A binder for this site has to cover hydrophobic side chains while satisfying the charged and polar groups right beside them. The target is a thiol reductase thioredoxin from Ruoffia, and the binder is a 71-residue helical minibinder. All structures and binding outcomes here are computed predictions, not measurements.

Target sequence: MTAEENVFLEIVQDFTELSPTEADELLSNEEGTIVFIGRPTCPYCRKFAPKLHKVSTEHKVQVNFVNSEHPDYTDELKDFREKYGVPTVPGILYADGNDVKVRCDSSMTEEEIASFVEAS

Starting binder: SKFRVIENALRQMEKTPRLRRKVEEVRRILREKGEEGARALRAAIFALYYDIKSDLDLKALFEMIRVLRSQ

A model of the two together, with the target as the first chain:
Amino acid sequence: MTAEENVFLEIVQDFTELSPTEADELLSNEEGTIVFIGRPTCPYCRKFAPKLHKVSTEHKVQVNFVNSEHPDYTDELKDFREKYGVPTVPGILYADGNDVKVRCDSSMTEEEIASFVEAS
Amino acid sequence: SKFRVIENALRQMEKTPRLRRKVEEVRRILREKGEEGARALRAAIFALYYDIKSDLDLKALFEMIRVLRSQ
């Protein structure tokens, strides 16, 4: 595993790793739920993750992580991504109490991420 | 020893001008030793990753992460 992949894994250790089914349950039932879906082998995910981590740290918001290449959840990942409309990774999902918002844009700034999860 | 590993990594990374601001931020957090704690230090260190373009600086980053993991 490369050093870049290991840095990603260190970043997401500060998040709560969930299965796609667990993430779906939280997004459907718990207002304020934040889910990051991505993988260590994706260069865009590796650029996005440090920005999300900084937002999570500065605003003291909890982030859940779904590994988009987890070998045990292939069907569950497909179902999750179809249900919420997650065509690419990195993806960030936010349950605002009415809907689950999704944005798949690794170029989001820290300020845009904070606004998206209503942390500002 | 952990301090020495971190300082050696920061000295290497500050040779890269584009990293200097974020290296200074890591040093500020280390000096303050306040209630910001290990999470804020980890966030500042991870922020360096975004700007790293050399294997030498990436290796220095990983050395800092490694010693902080053992706390």

The target presents nonpolar V7, I11 and P50 alongside acidic E10 and D14 and polar H53, S56 and T57. The binder faces them with helices 3 and 4. Substitutions always belong to the binder, and each design is built on and compared with the running best, initially the starting sequence.

The first design combines R39A, Y50K and L58M. Binder R39 forms a salt bridge with target D14 and hydrogen bonds with H53, S56 and T57; Y50 touches target K47 and K51, and L58 target A3 and E4. The combination is expected to hurt greatly. No reliable pose emerges. Alanine cannot supply arginine's polar bonds, and lysine may be repelled by the target's lysines.

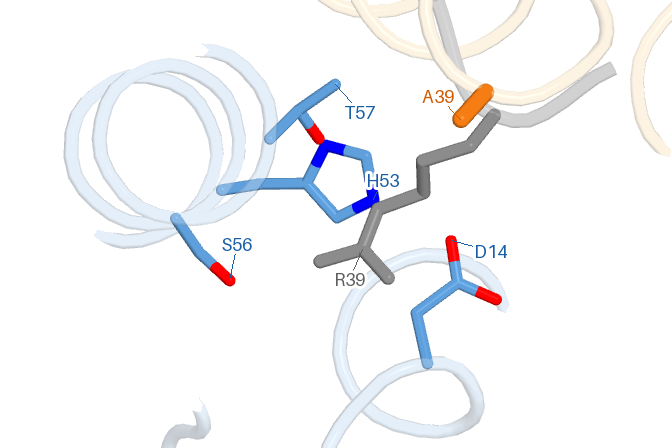
R39A is shown near target D14, H53, S56 and T57, with the old side chain gray, the new one orange and target residues blue. Each close-up shows one of several predicted models, with close polar atoms joined by dashes; the text follows the consensus of the predictions, so the two can differ.

R39H alters the same polar network, while I65P replaces a helix 4 residue lying against target V7 and E10. By the score, this design is far inferior. Its placement is uncertain. Histidine is shorter and usually neutral, and proline disrupts helices, so either could be responsible.

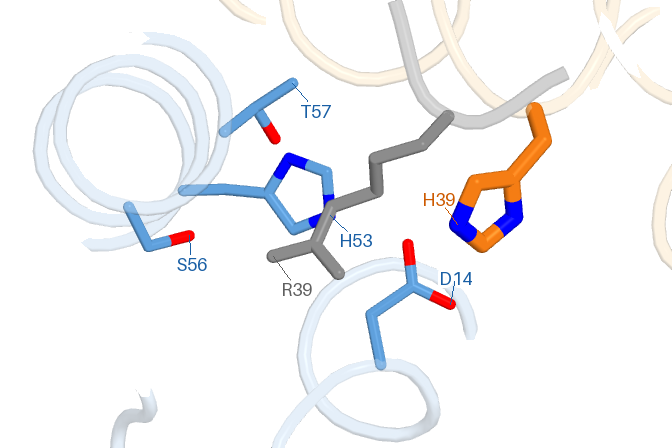
R39H appears with target D14, H53, S56 and T57.

A43N and F62R replace residues that touch target T57 and N6, respectively. The model finds binding much less likely. With no dependable complex to inspect, crowding at position 43 and lost aromatic packing at 62 are only possibilities.

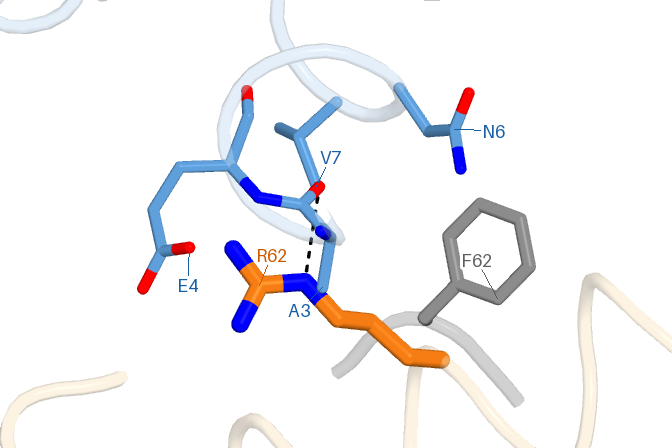
F62R is shown beside target A3, E4, N6 and V7.

R39E and R69L replace the arginines paired with target D14 and E10, respectively. They are expected to reduce affinity sharply. The binder has no well-defined position, plausibly because it gives up positive charge and brings a carboxylate toward an acidic surface.

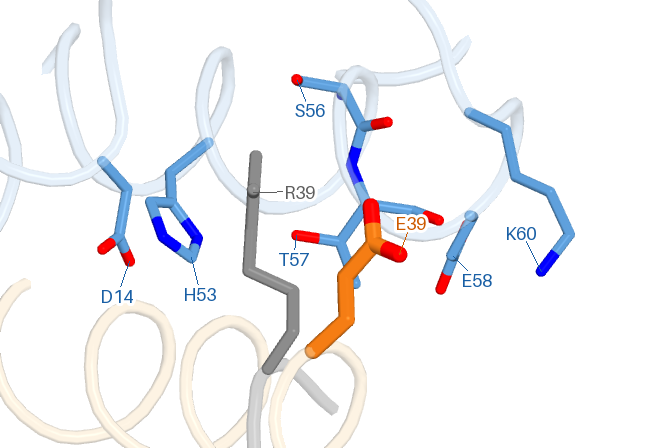
R39E, overlaid on the earlier pose, appears among target D14, H53, S56 and T57.

R39E next joins F46Y and F62E. Binder F46 rests against target E10, I11 and H53, while F62 touches target N6. This design is far inferior by the score. The new contacts cannot be assigned, and because the added glutamates may repel the target's acids, we learn little about the tyrosine itself.

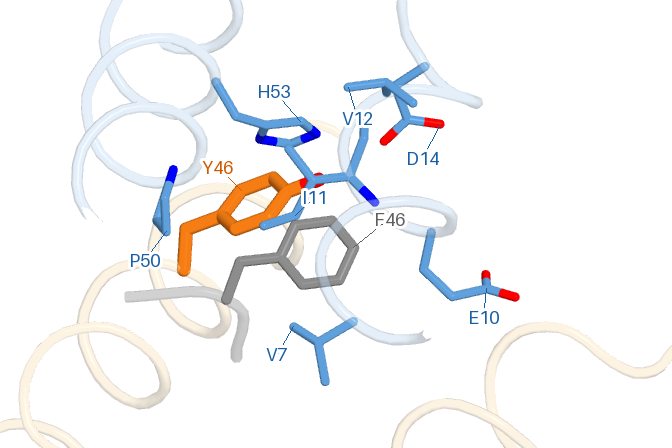
F46Y is laid onto the earlier pose near target V7, E10, I11 and H53.

Another design combines E36W, F62W and V67A. Of the old residues, only F62 steadily touches the target, at N6. The substitutions are expected to enhance affinity greatly, and all enter the running best. In a shifted pose, W62 covers target N6, V7 and E10, and loop residue W36 meets target T57, K60, V61 and Q62; A67 makes no lasting contact. Binder R39 trades its D14 salt bridge and H53 contacts for hydrogen bonds to target Q62 and the D14 backbone. The broad tryptophan rings probably bury more surface, although their contributions cannot be separated.

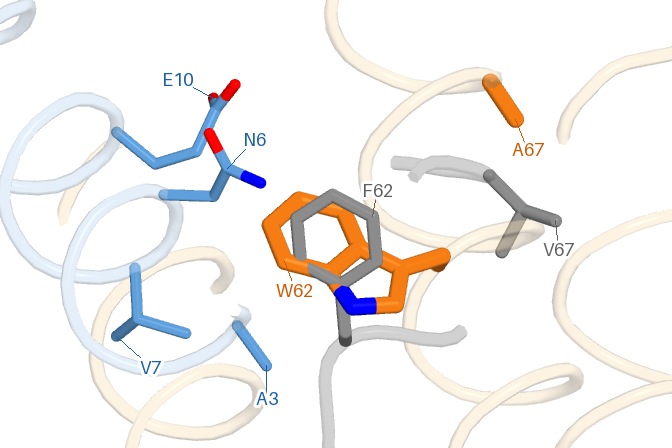
F62W and V67A are shown with target A3, N6, V7 and E10.

Y50V shortens a residue now resting on target P50, and D55K reverses a charge with no steady target partner. The pair is expected to help, and both are carried forward. V50 keeps the proline contact, while K55 stays off the target. The pose shifts again: binder A43 meets target T57 and binder L58 meets target A3, as W36 leaves target V61 and Q62. A smaller side chain may let helix 3 settle differently, though the charge change could also matter.

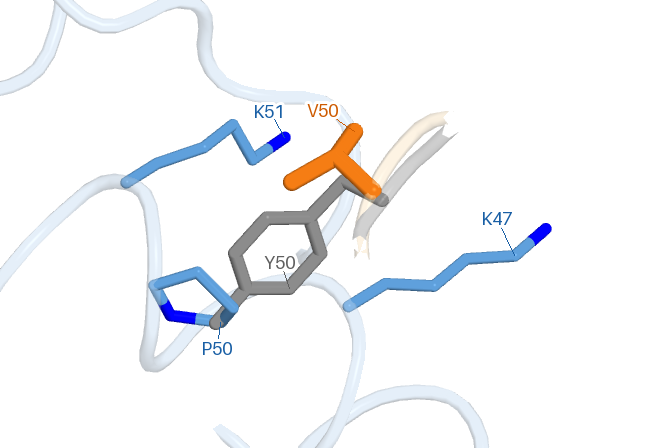
Y50V appears near target K47, P50 and K51, with the old binder laid onto the new pose.

R42N, A43S and F46L all fall on helix 3. R42 forms salt bridges with target E10 and D14, A43 touches target T57, and F46 covers target E10, I11 and H53. By the model, the result is much less likely to bind. No trustworthy arrangement is found. Losing both arginine's charge and phenylalanine's broad face is a plausible cause.

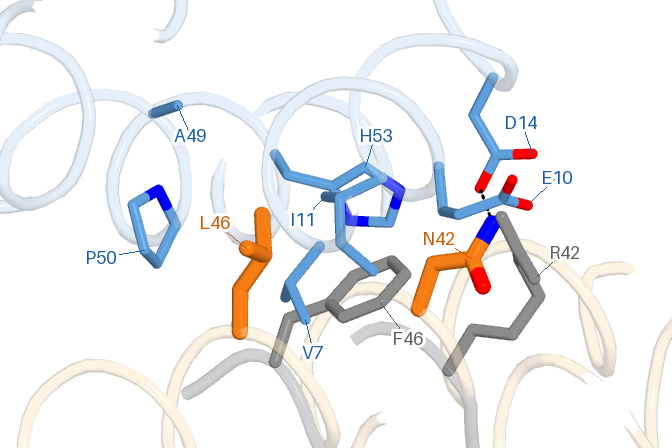
F46L and R42N are shown among target E10, I11, D14 and H53.

A40E replaces a residue that only grazes target T57, and K59E one without a steady contact. This design is superior by the score and becomes the running best. Neither glutamate engages the target steadily. Elsewhere, binder R39 regains its salt bridge with target D14, and W36 leaves target T57 and K60 to hydrogen bond with E10. The effect seems indirect, and the contacts do not reveal how it arises.

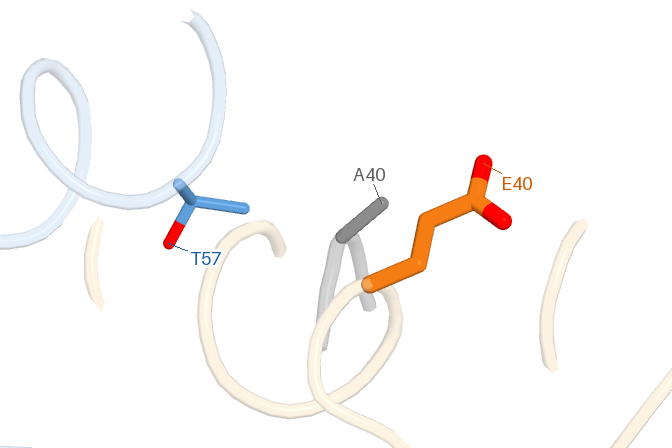
A40E is shown beside target T57.

V26A trims a helix 2 residue outside the interface, while W36R replaces the tryptophan bonded to target E10. Together they are expected to reduce affinity. Neither new residue holds a target contact, and binder R42 loses its packing against target D14. Losing the indole hydrogen bond may matter, but so might altered packing within the binder.

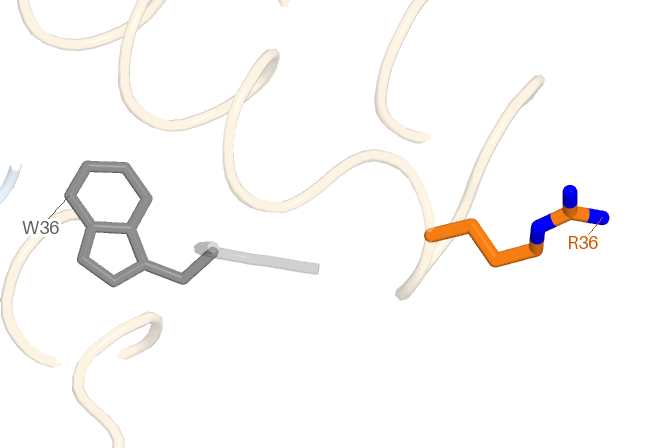
W36R is shown with the old binder laid onto the new pose and no target residue close enough to draw.

R42A, F46H and W62Y change residues that all touch target E10, and that also reach target D14, I11 and N6, respectively. Binding becomes far less likely, by the model. The complex is too uncertain to read. Removing the salt bridges while shrinking both rings probably strips away much of the support around target E10.

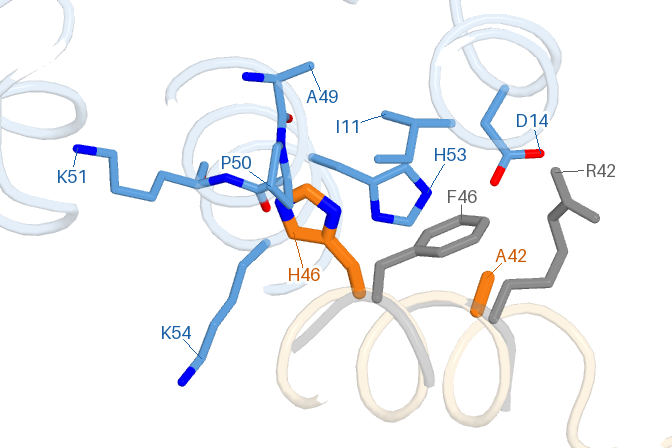
F46H and R42A, overlaid on the earlier pose, appear near target I11, D14, P50 and H53.

V50A shrinks the residue on target P50, and E59I replaces one with no steady partner. The score is essentially unchanged, so the running best stays. A50 still touches the proline, and I59 remains off the target. This suggests that a methyl group suffices at position 50 and that position 59 need not be acidic.

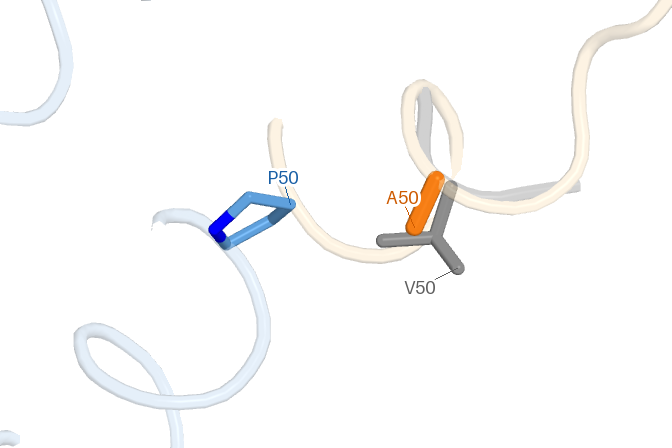
V50A is shown next to target P50.

In A43R, L61Q and R69Q, the original alanine lies against target T57, the leucine brushes target V7, and the arginine pairs with target E10. These substitutions are expected to hurt badly. No convincing pose results. Arginine may not fit where alanine sits, and glutamine at 69 cannot preserve a salt bridge.

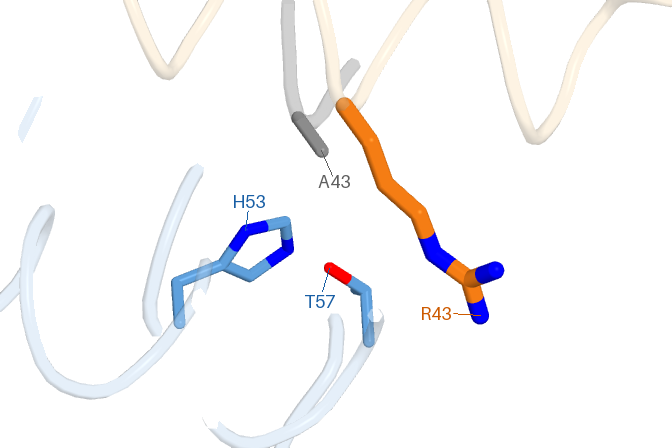
A43R appears with target H53 and T57.

L58V and L61A shorten helix 4 leucines, the first touching target A3 and E4 and the second just reaching target V7. The design is inferior by the score. V58 keeps its partners, but A61 has none. Binder R39 loses its salt bridge to target D14, W36 loses its bond to target E10, and binder K22 approaches the like-charged target K54. The leucines may help set the angle at which the binder sits.

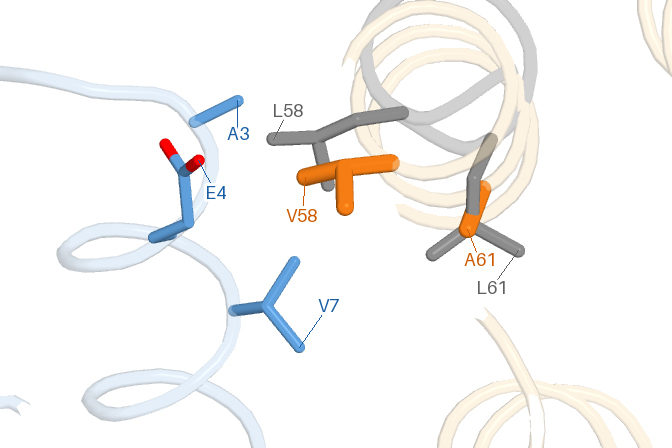
L58V and L61A are shown beside target A3, E4 and V7.

R39N and F46L come next. In the running best, R39 engages target D14, H53, S56 and T57, and F46 covers target V7, E10, I11 and H53. A large drop in affinity is expected. N39 merely skims target T57, and L46 retains only target I11. Both replacements appear too small to span their predecessors' partners, though their shares of the loss are unknown.

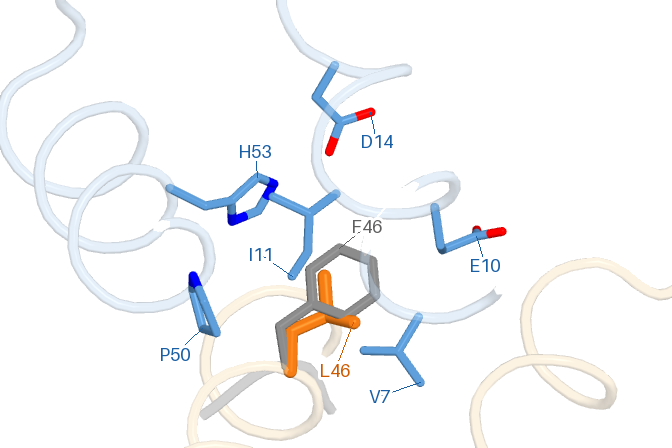
F46L is shown among target V7, E10, I11 and H53.

A43R returns with Y49W and V50A. A43 touches target T57, Y49 lies across target V7 and P50, and V50 also meets that proline. The model rates this design much less likely to bind. It cannot be placed reliably. Since V50A is tolerated alongside E59I, added bulk at 43 or 49 is the likelier cause.

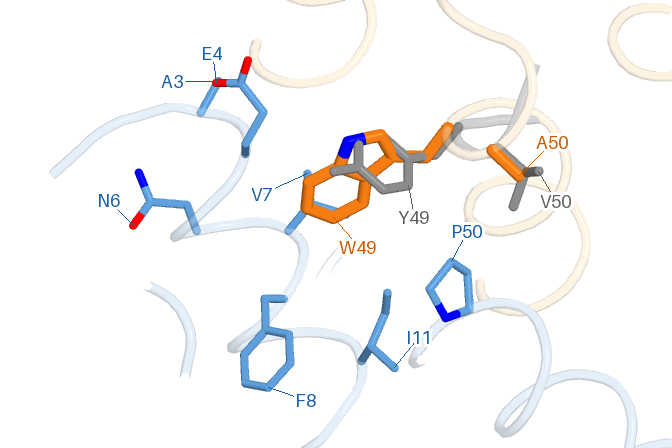
Y49W and V50A are laid onto the earlier pose near target E4, V7, I11 and P50.

Y49Q replaces the ring over target V7 and P50, and L58V shortens the leucine on target A3 and E4. By the score, the pair is far inferior. Both new residues keep those partners, and Q49 adds a backbone hydrogen bond to target K47. However, binder R39 loses its bonds to target D14 and H53, and W36 its bond to target E10. Smaller side chains at one end may disturb polar geometry at the other.

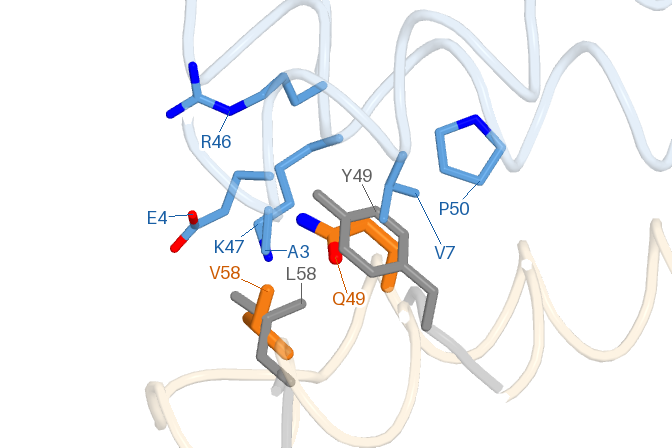
Y49Q and L58V appear with target A3, E4, V7, K47 and P50.

R39K, F46L and R69Q alter the arginine on target D14, the ring over target I11 and H53, and an arginine paired with target E10. They are expected to hurt greatly. No dependable pose is found. Lysine keeps the charge but lacks arginine's branched hydrogen-bonding group; the other substitutions could equally explain the loss.

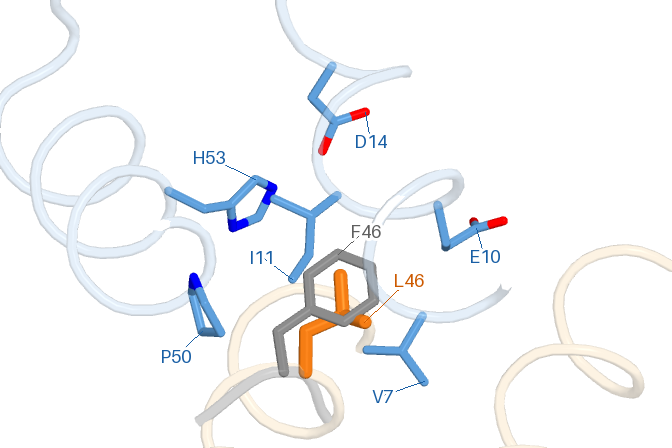
F46L is shown near target V7, E10, I11, D14, P50 and H53.

The best design overall carries E36W, A40E, Y50V, D55K, K59E, F62W and V67A. It is far superior to the start by the score, and its interface is predicted with confidence.

Final binder: SKFRVIENALRQMEKTPRLRRKVEEVRRILREKGEWGARELRAAIFALYVDIKSKLDLEALWEMIRALRSQ

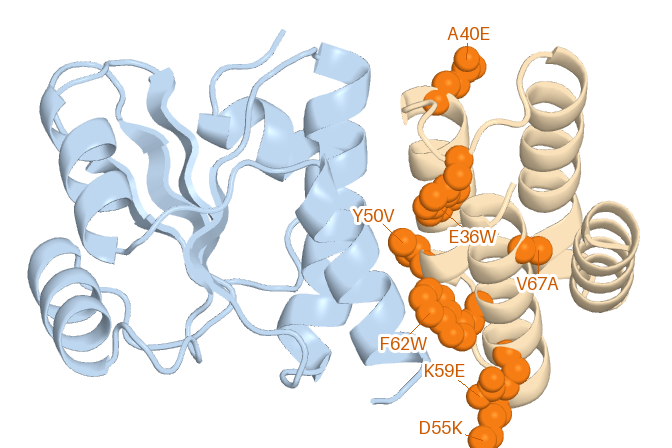
The whole final complex shows the target in pale blue and the binder in pale orange, with side chains that differ from the start as orange spheres.

The predictions favor a binder that meets this target's acids with arginines: R39 linking target D14 to H53, S56 and T57, R42 bridging target E10 and D14, and R69 pairing with target E10. Beside them, they favor broad aromatic side chains: F46 over target V7, I11 and H53, Y49 across target V7 and P50, W62 along target A3, N6 and E10, and W36 hydrogen bonding to target E10. Aliphatic L58, L61 and I65 line helix 4, alanine suits the close approach of position 43 to target T57, and a small nonpolar residue is enough at 50.

They disfavor shortening, neutralizing or reversing the interface arginines, shrinking the central rings or the helix 4 leucines, enlarging position 43, and placing proline in helix 4. Added acids appear acceptable where they make no steady target contact. Because every design changes several residues, these preferences are better supported as a pattern than at any single position.